Residue replacements in an antibody Fv against a YlxR family protein

The target is a YlxR family protein from Leptolyngbyales, and the sequence shown may be one domain of it.

Target sequence: MKPNLRCCVSCRKIADKEDFWRIVRVYSTRTVQLDHGMGRSAYLCPTAACLQAAQKKNRLARALRVTVPETLYQVLWQRLAEDSASPRTPDPDATFPSSQASPPVQGLG

Starting antibody Fv, heavy chain (HC) and light chain (LC): VH: QVQLQQSGPGLVKPSQTLSLTCGISGDSISDSYLFWNWLRQSPSRGLEWLGRTYYSSRWQNDYAVSMKSRITINPDTSRNQFSLQLNSVTPEDTAVYYCARMSLSDDPDGTMAFDVWGRGTLVTVSS VL: QSVLTQPPSASGTPGQRVTISCSGSSSNIGDFDVNWYQQVPGKPPKLLIYYNDERASGVSDRFSGSKSGTSASLAISGLQSEDEADYYCEALDLELGSMVFGGGTKLTVL

Folding the sequences together gives this model.
Amino acid sequence: MKPNLRCCVSCRKIADKEDFWRIVRVYSTRTVQLDHGMGRSAYLCPTAACLQAAQKKNRLARALRVTVPETLYQVLWQRLAEDSASPRTPDPDATFPSSQASPPVQGLG
Amino acid sequence: QVQLQQSGPGLVKPSQTLSLTCGISGDSISDSYLFWNWLRQSPSRGLEWLGRTYYSSRWQNDYAVSMKSRITINPDTSRNQFSLQLNSVTPEDTAVYYCARMSLSDDPDGTMAFDVWGRGTLVTVSS
Amino acid sequence: QSVLTQPPSASGTPGQRVTISCSGSSSNIGDFDVNWYQQVPGKPPKLLIYYNDERASGVSDRFSGSKSGTSASLAISGLQSEDEADYYCEALDLELGSMVFGGGTKLTVL
């Protein structure tokens, strides 16, 4: 199977597109959105180092040739924070609502 | 004041494994904003990037597609160094080998280019 | 034969301006930033320019970079004898799956 290779705009990693977040400039509206859509795309490693560098050096706007709203970066930072806050492997049969106010965050459970 | 110190043998026989080490001073090899690379330079092929190792949630490697079948780059966190192993060498692997750093850090400004280099090690592959 | 094409040599006299070209394609320079390195004989390369036109720390403002389409250029103004070296461009190439370098330009200061 032919690898479907892409490049991280920050660290120059070349890997399968599944290894990256995808940011899309939608061809019909020229607006920017995450994950899906048809249009020019940029790819970014899902790491703090790559996200910080992309934001500081305006890497997504340069790759997409369009202004990228700060709210898009805020969403990506939130993804990183949520991923680091979930240390255990999810059990598909034991889904707890994570928004219930106090699972004991102390880890004394 | 980051410095890279290379070591390893300068003569390797064909079909054997080339092994080099790069020691790091002034940075931690585990810094998640830093990437630790190997490159080489020869008259026939010029400068070539071979691969890198770095820490991002876990240790990761990126290798040049042309090198993937023969190359291994390993970190050694206890010694703050990283190694190159290149298997099944031929005389075409004769080159000066360099280790080099890339940085995404914003202090100083990250360049994402090879901004610190070791001094180079000539490795000759010959019977 | 390098993916990125540079003239093998360039020359100038002290005080002049010299440019060194780097020609690539849409799979490298067209979509990705260009870095430039200086290499004095017997020494490792030294970073001069990154992100097409930003100077590395400690590099004289006599050095400047630019990029247009699939080509990049390094310019050296006020040429000095210390500028005599080999100069390499570098960029990511997505089709080759690697960072690639130009073949180098030997600059002679007459």

The structures, and the effect of every replacement, are inferred from a structure prediction model's own assessment of the interface; nothing here is measured. Residues are numbered sequentially along each chain, not by an antibody numbering scheme.

The first trial puts alanine in place of Tyr33 HC, in CDR-H1. In the starting design this tyrosine lies against Ala49 and Gln52 of the target and also hydrogen-bonds to Gln52. With alanine, predicted affinity falls, and the starting design remains the best design so far. The model does not settle on a reliable placement for the variant, so no new contacts can be read. The likely reason is that alanine has neither the aromatic ring to cover this surface nor a polar group to bond with the glutamine.

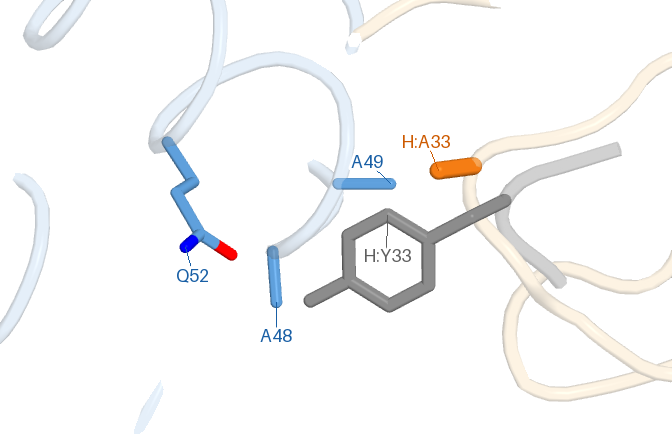
Close-up of alanine (orange) in place of Tyr33 HC (gray), with target residues Ala48, Ala49 and Gln52 in blue. The close-ups each come from a single predicted structure, whose polar contacts are dashed; the text goes by what most predictions agree on, which may be fewer bonds.

The second trial turns to CDR-H3, with glutamine in place of Gly110 HC. The glycine has no side chain and makes only slight contact with the target's Lys57. Predicted affinity falls again, and the starting design is kept. Here too the predicted placement is too uncertain to show what the glutamine touches. A plausible inference is that the loop has little room for a longer side chain at this point.

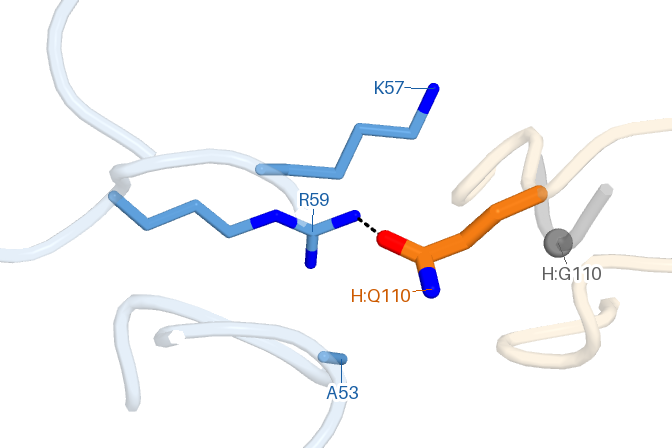
Close-up of glutamine in place of Gly110 HC, with target residues Ala53, Lys57 and Arg59.

In the next trial, phenylalanine takes the place of Leu104 HC, also in CDR-H3. The leucine is buried against Ser10, Ala49, Cys50 and Ala53 of the target, a patch of mostly small residues. Predicted affinity falls sharply, and the replacement is not carried forward. No dependable set of contacts emerges for the phenylalanine. Since both side chains are nonpolar, the difference probably lies in size and shape: the bulkier, rigid ring seems to suit this patch less well than leucine does.

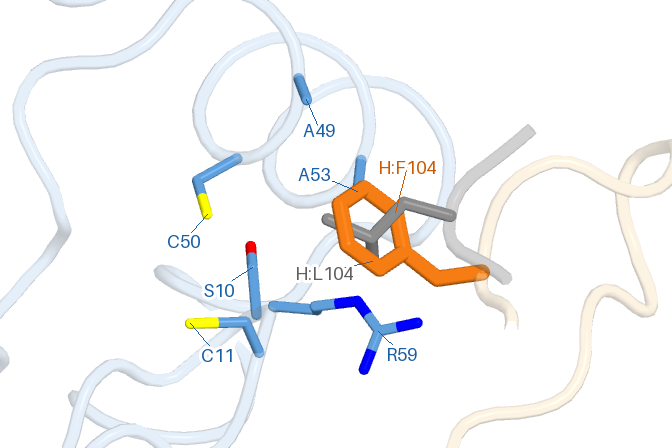
Close-up of phenylalanine in place of Leu104 HC, with target residues Ser10, Cys11, Ala49, Cys50, Ala53 and Arg59.

The fourth trial makes the same kind of exchange on the light chain, with phenylalanine in place of Leu92 LC in CDR-L3. The leucine makes nonpolar contact with the target's Cys7 and Ile14. Predicted affinity drops steeply, leaving the starting design in place. The model again offers no trustworthy position for the new residue. The larger ring may be crowded here.

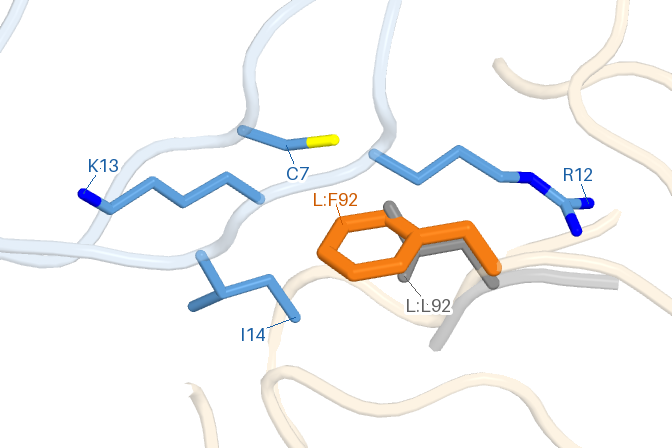
Close-up of phenylalanine in place of Leu92 LC, laid onto the earlier design's pose, with target residues Cys7, Arg12, Lys13 and Ile14.

Leucine in place of Arg52 HC, in CDR-H2, is the fifth trial. The arginine side chain hydrogen-bonds to the backbone of the target's Cys11. Predicted affinity falls by a large margin, and the arginine stays. The variant's placement is too doubtful to interpret, but leucine cannot form a hydrogen bond through its side chain, so the loss of that bond is a reasonable explanation.

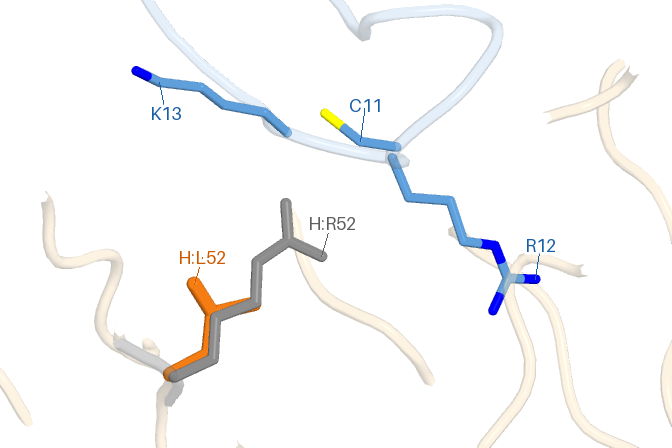
Close-up of leucine in place of Arg52 HC, laid onto the earlier design's pose, with target residues Cys11, Arg12 and Lys13.

The next trial returns to the same arginine and its bond to the backbone of Cys11, this time with tyrosine in place of Arg52 HC. Tyrosine, unlike leucine, has a hydroxyl that can hydrogen-bond. Predicted affinity nevertheless falls sharply, and the starting design is still the best design so far. No firm contacts are predicted for the tyrosine. Its capacity for hydrogen bonding is apparently not enough to stand in for the longer, charged arginine.

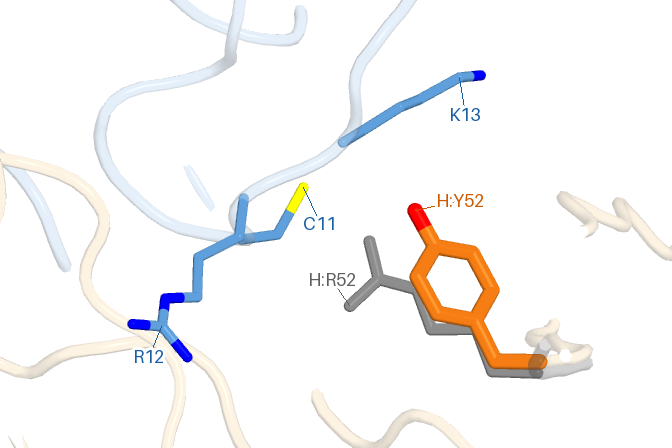
Close-up of tyrosine in place of Arg52 HC, laid onto the earlier design's pose, with target residues Cys11, Arg12 and Lys13.

The seventh trial places serine in place of Met112 HC, in CDR-H3. The methionine rests against the target's Cys11 and makes no polar contact. Predicted affinity rises by a large margin, and the variant becomes the best design so far. The serine side chain now hydrogen-bonds to the backbone of Ser10 and to Arg59, while its own backbone bonds to Arg12. Nearby, Leu104 HC gains contact with Cys11, and the backbones of Gly110 HC and Tyr51 LC bond to Arg59 and Arg62, although Asp33 LC loses a backbone bond to Arg12. A small polar side chain probably suits this polar, positively charged stretch better than methionine does.

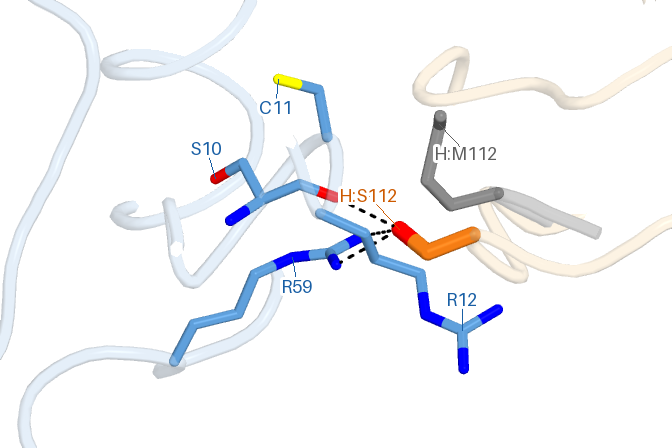
Close-up of serine in place of Met112 HC, with target residues Ser10, Cys11, Arg12 and Arg59.

On this new background, the eighth trial puts tyrosine in place of Phe35 HC, in CDR-H1. The phenylalanine ring packs against the target's Cys11. Predicted affinity rises, and the tyrosine is carried forward. It keeps the same contact with Cys11, as expected of another aromatic ring, and Tyr51 LC now also lies against Lys57. The added hydroxyl makes no listed bond to the target, so the contacts do not clearly explain the gain.

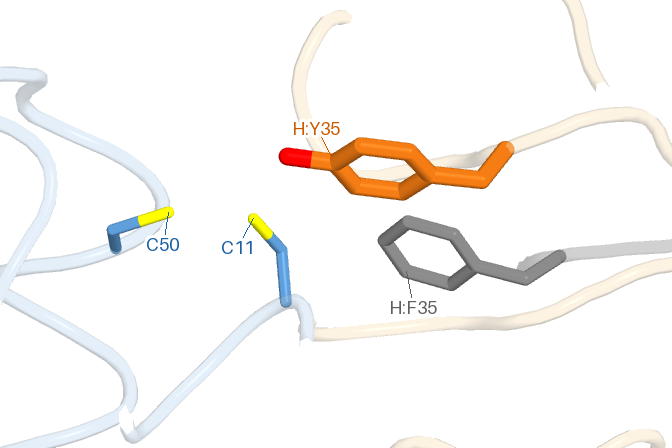
Close-up of tyrosine in place of Phe35 HC, with target residues Cys11 and Cys50.

Threonine in place of Ser32 HC, also in CDR-H1, comes next. The serine sits at the margin of the interface, only just reaching the target's Ala49. Predicted affinity is essentially unchanged, and the serine is retained. Threonine keeps the hydroxyl, adds a methyl group and touches Ala49 just as lightly, which fits a position that contributes little.

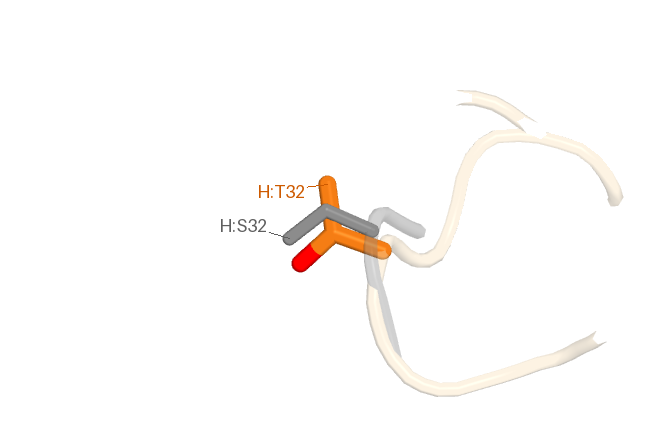
Close-up of threonine in place of Ser32 HC, where no target residue is close enough to be drawn.

The tenth trial moves to CDR-L3, with tyrosine in place of Leu94 LC. In the best design so far the leucine packs against Leu5, Arg6 and Ile14 of the target. Predicted affinity falls, and the leucine stays. The tyrosine keeps only a faint contact with Ile14, and Met99 LC loses its packing on Arg12. The larger, more polar side chain seems unable to replace the leucine's nonpolar contacts.

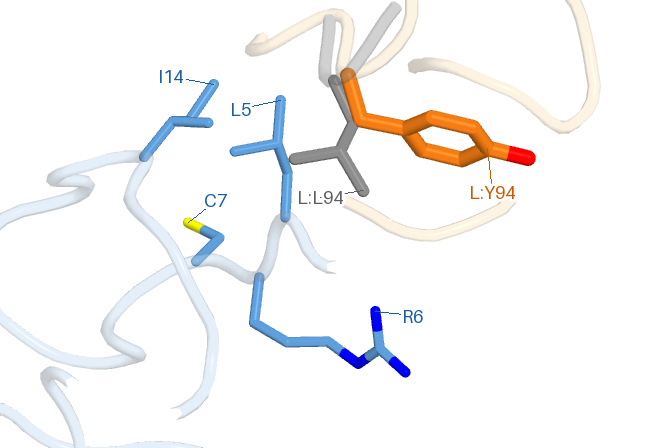
Close-up of tyrosine in place of Leu94 LC, with target residues Leu5, Arg6, Cys7 and Ile14.

The same leucine, with the same three contacts, is exchanged again in the next trial, with asparagine in place of Leu94 LC. Predicted affinity falls sharply, and the best design so far stands. The asparagine holds no lasting contact with the target; the one gain, Asp62 HC against Lys13, does not make up for it. A polar amide is a poor substitute for a nonpolar side chain beside Leu5 and Ile14.

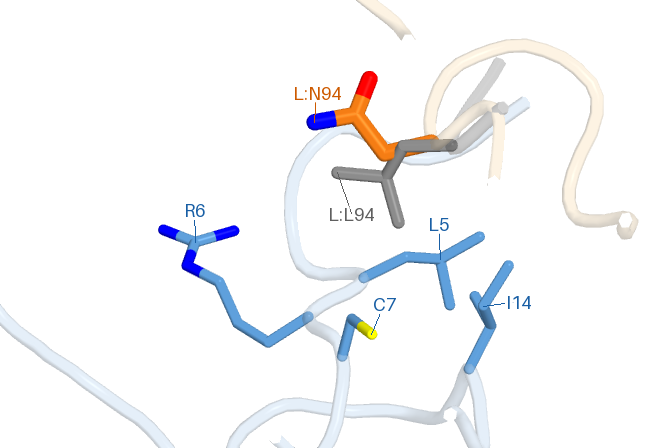
Close-up of asparagine in place of Leu94 LC, with target residues Leu5, Arg6, Cys7 and Ile14.

The twelfth trial revisits another CDR-L3 position, with alanine in place of Leu92 LC. On the current background the leucine packs on Cys7, Arg12 and Ile14 of the target. Predicted affinity rises, and the alanine is carried forward. It touches the same three residues, but only lightly. Elsewhere, Asp62 HC packs on Lys13, Asp109 HC forms a salt bridge with Lys57, and the backbone of Ser112 HC bonds to Arg12. The smaller side chain may let these neighbors settle closer, which would also agree with the poor result for phenylalanine here.

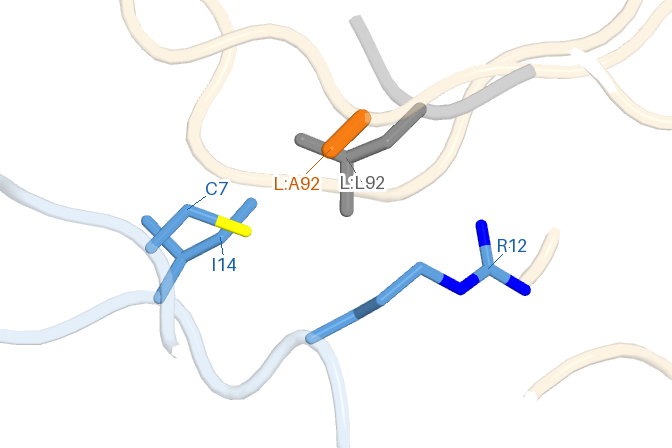
Close-up of alanine in place of Leu92 LC, with target residues Cys7, Arg12 and Ile14.

The thirteenth trial puts glutamate in place of Leu104 HC, which by now packs on Ser10, Cys11, Ala49, Cys50 and Ala53. Predicted affinity falls, and the leucine is kept. The glutamate holds most of this packing, loses Ala49, and adds a side-chain hydrogen bond to the backbone of Cys11. That bond apparently does not repay the cost of setting a charge against a largely nonpolar patch.

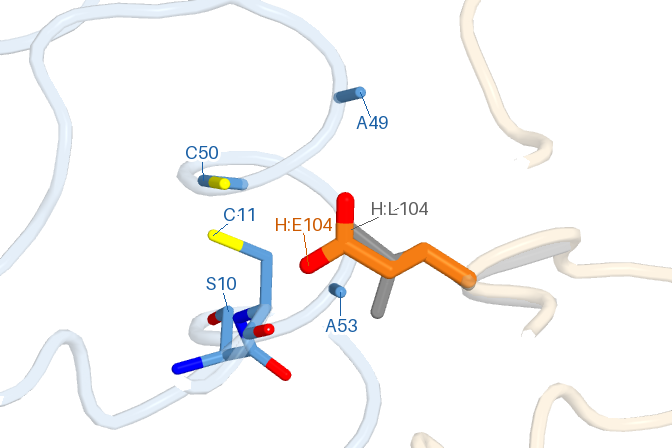
Close-up of glutamate in place of Leu104 HC, with target residues Ser10, Cys11, Ala49, Cys50 and Ala53.

The next trial puts tryptophan in place of Leu94 LC, whose contacts are still Leu5, Arg6 and Ile14. Predicted affinity falls, and the leucine remains. The tryptophan packs on Leu5 alone, and the salt bridge between Asp109 HC and Lys57 disappears. The side chain is nonpolar enough but probably too large to sit where leucine does.

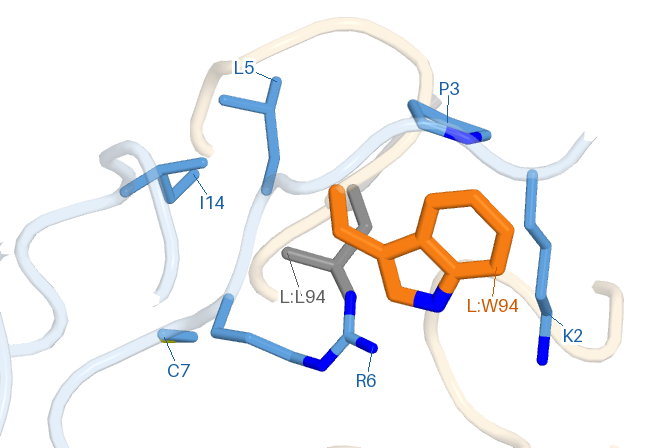
Close-up of tryptophan in place of Leu94 LC, with target residues Lys2, Pro3, Leu5, Arg6, Cys7 and Ile14.

The best design overall therefore combines Ser112 HC, Tyr35 HC and Ala92 LC, and its predicted affinity is far above that of the starting design.

Final design, heavy and light chains: VH: QVQLQQSGPGLVKPSQTLSLTCGISGDSISDSYLYWNWLRQSPSRGLEWLGRTYYSSRWQNDYAVSMKSRITINPDTSRNQFSLQLNSVTPEDTAVYYCARMSLSDDPDGTSAFDVWGRGTLVTVSS VL: QSVLTQPPSASGTPGQRVTISCSGSSSNIGDFDVNWYQQVPGKPPKLLIYYNDERASGVSDRFSGSKSGTSASLAISGLQSEDEADYYCEAADLELGSMVFGGGTKLTVL

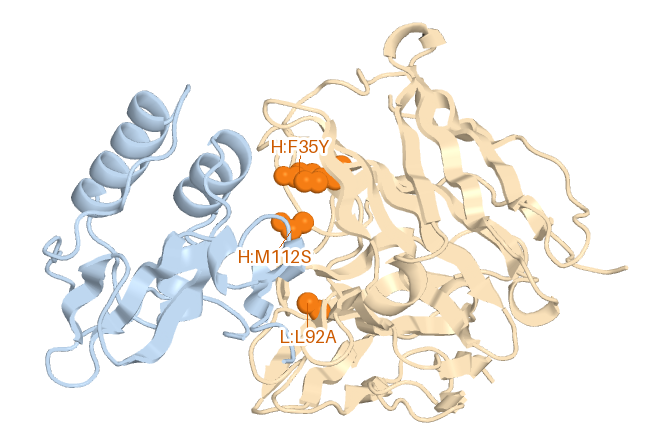
The whole final complex, with the target in pale blue, the binder in pale orange and the side chains that differ from the start as orange spheres.

Taken together, the predictions favor a binder that meets the small residues around Ser10, Cys11 and Ala49 to Ala53 with a leucine at position 104 HC, neither a larger ring nor a charge. They favor arginine at 52 HC, where neither leucine nor tyrosine serves, and tyrosine at 33 HC, though only alanine is tried against it. At 35 HC an aromatic residue packs on Cys11, with tyrosine preferred to phenylalanine for reasons that remain unclear. At 112 HC a small polar serine is strongly preferred to methionine. On the light chain, position 94 calls for leucine beside Leu5, Arg6 and Ile14, since tyrosine, asparagine and tryptophan all do worse. Position 92 favors a small side chain and should not receive a bulky ring, although alanine and phenylalanine are tried on different backgrounds. Glycine is preferred to glutamine at 110 HC, and 32 HC appears tolerant of a small change. The target's site is rich in lysine and arginine, and the final design meets it with acidic residues: Asp106 and Asp109 HC, and Asp33 and Glu90 LC. None of these is replaced in any trial, so keeping them is a sensible expectation, not a tested lesson.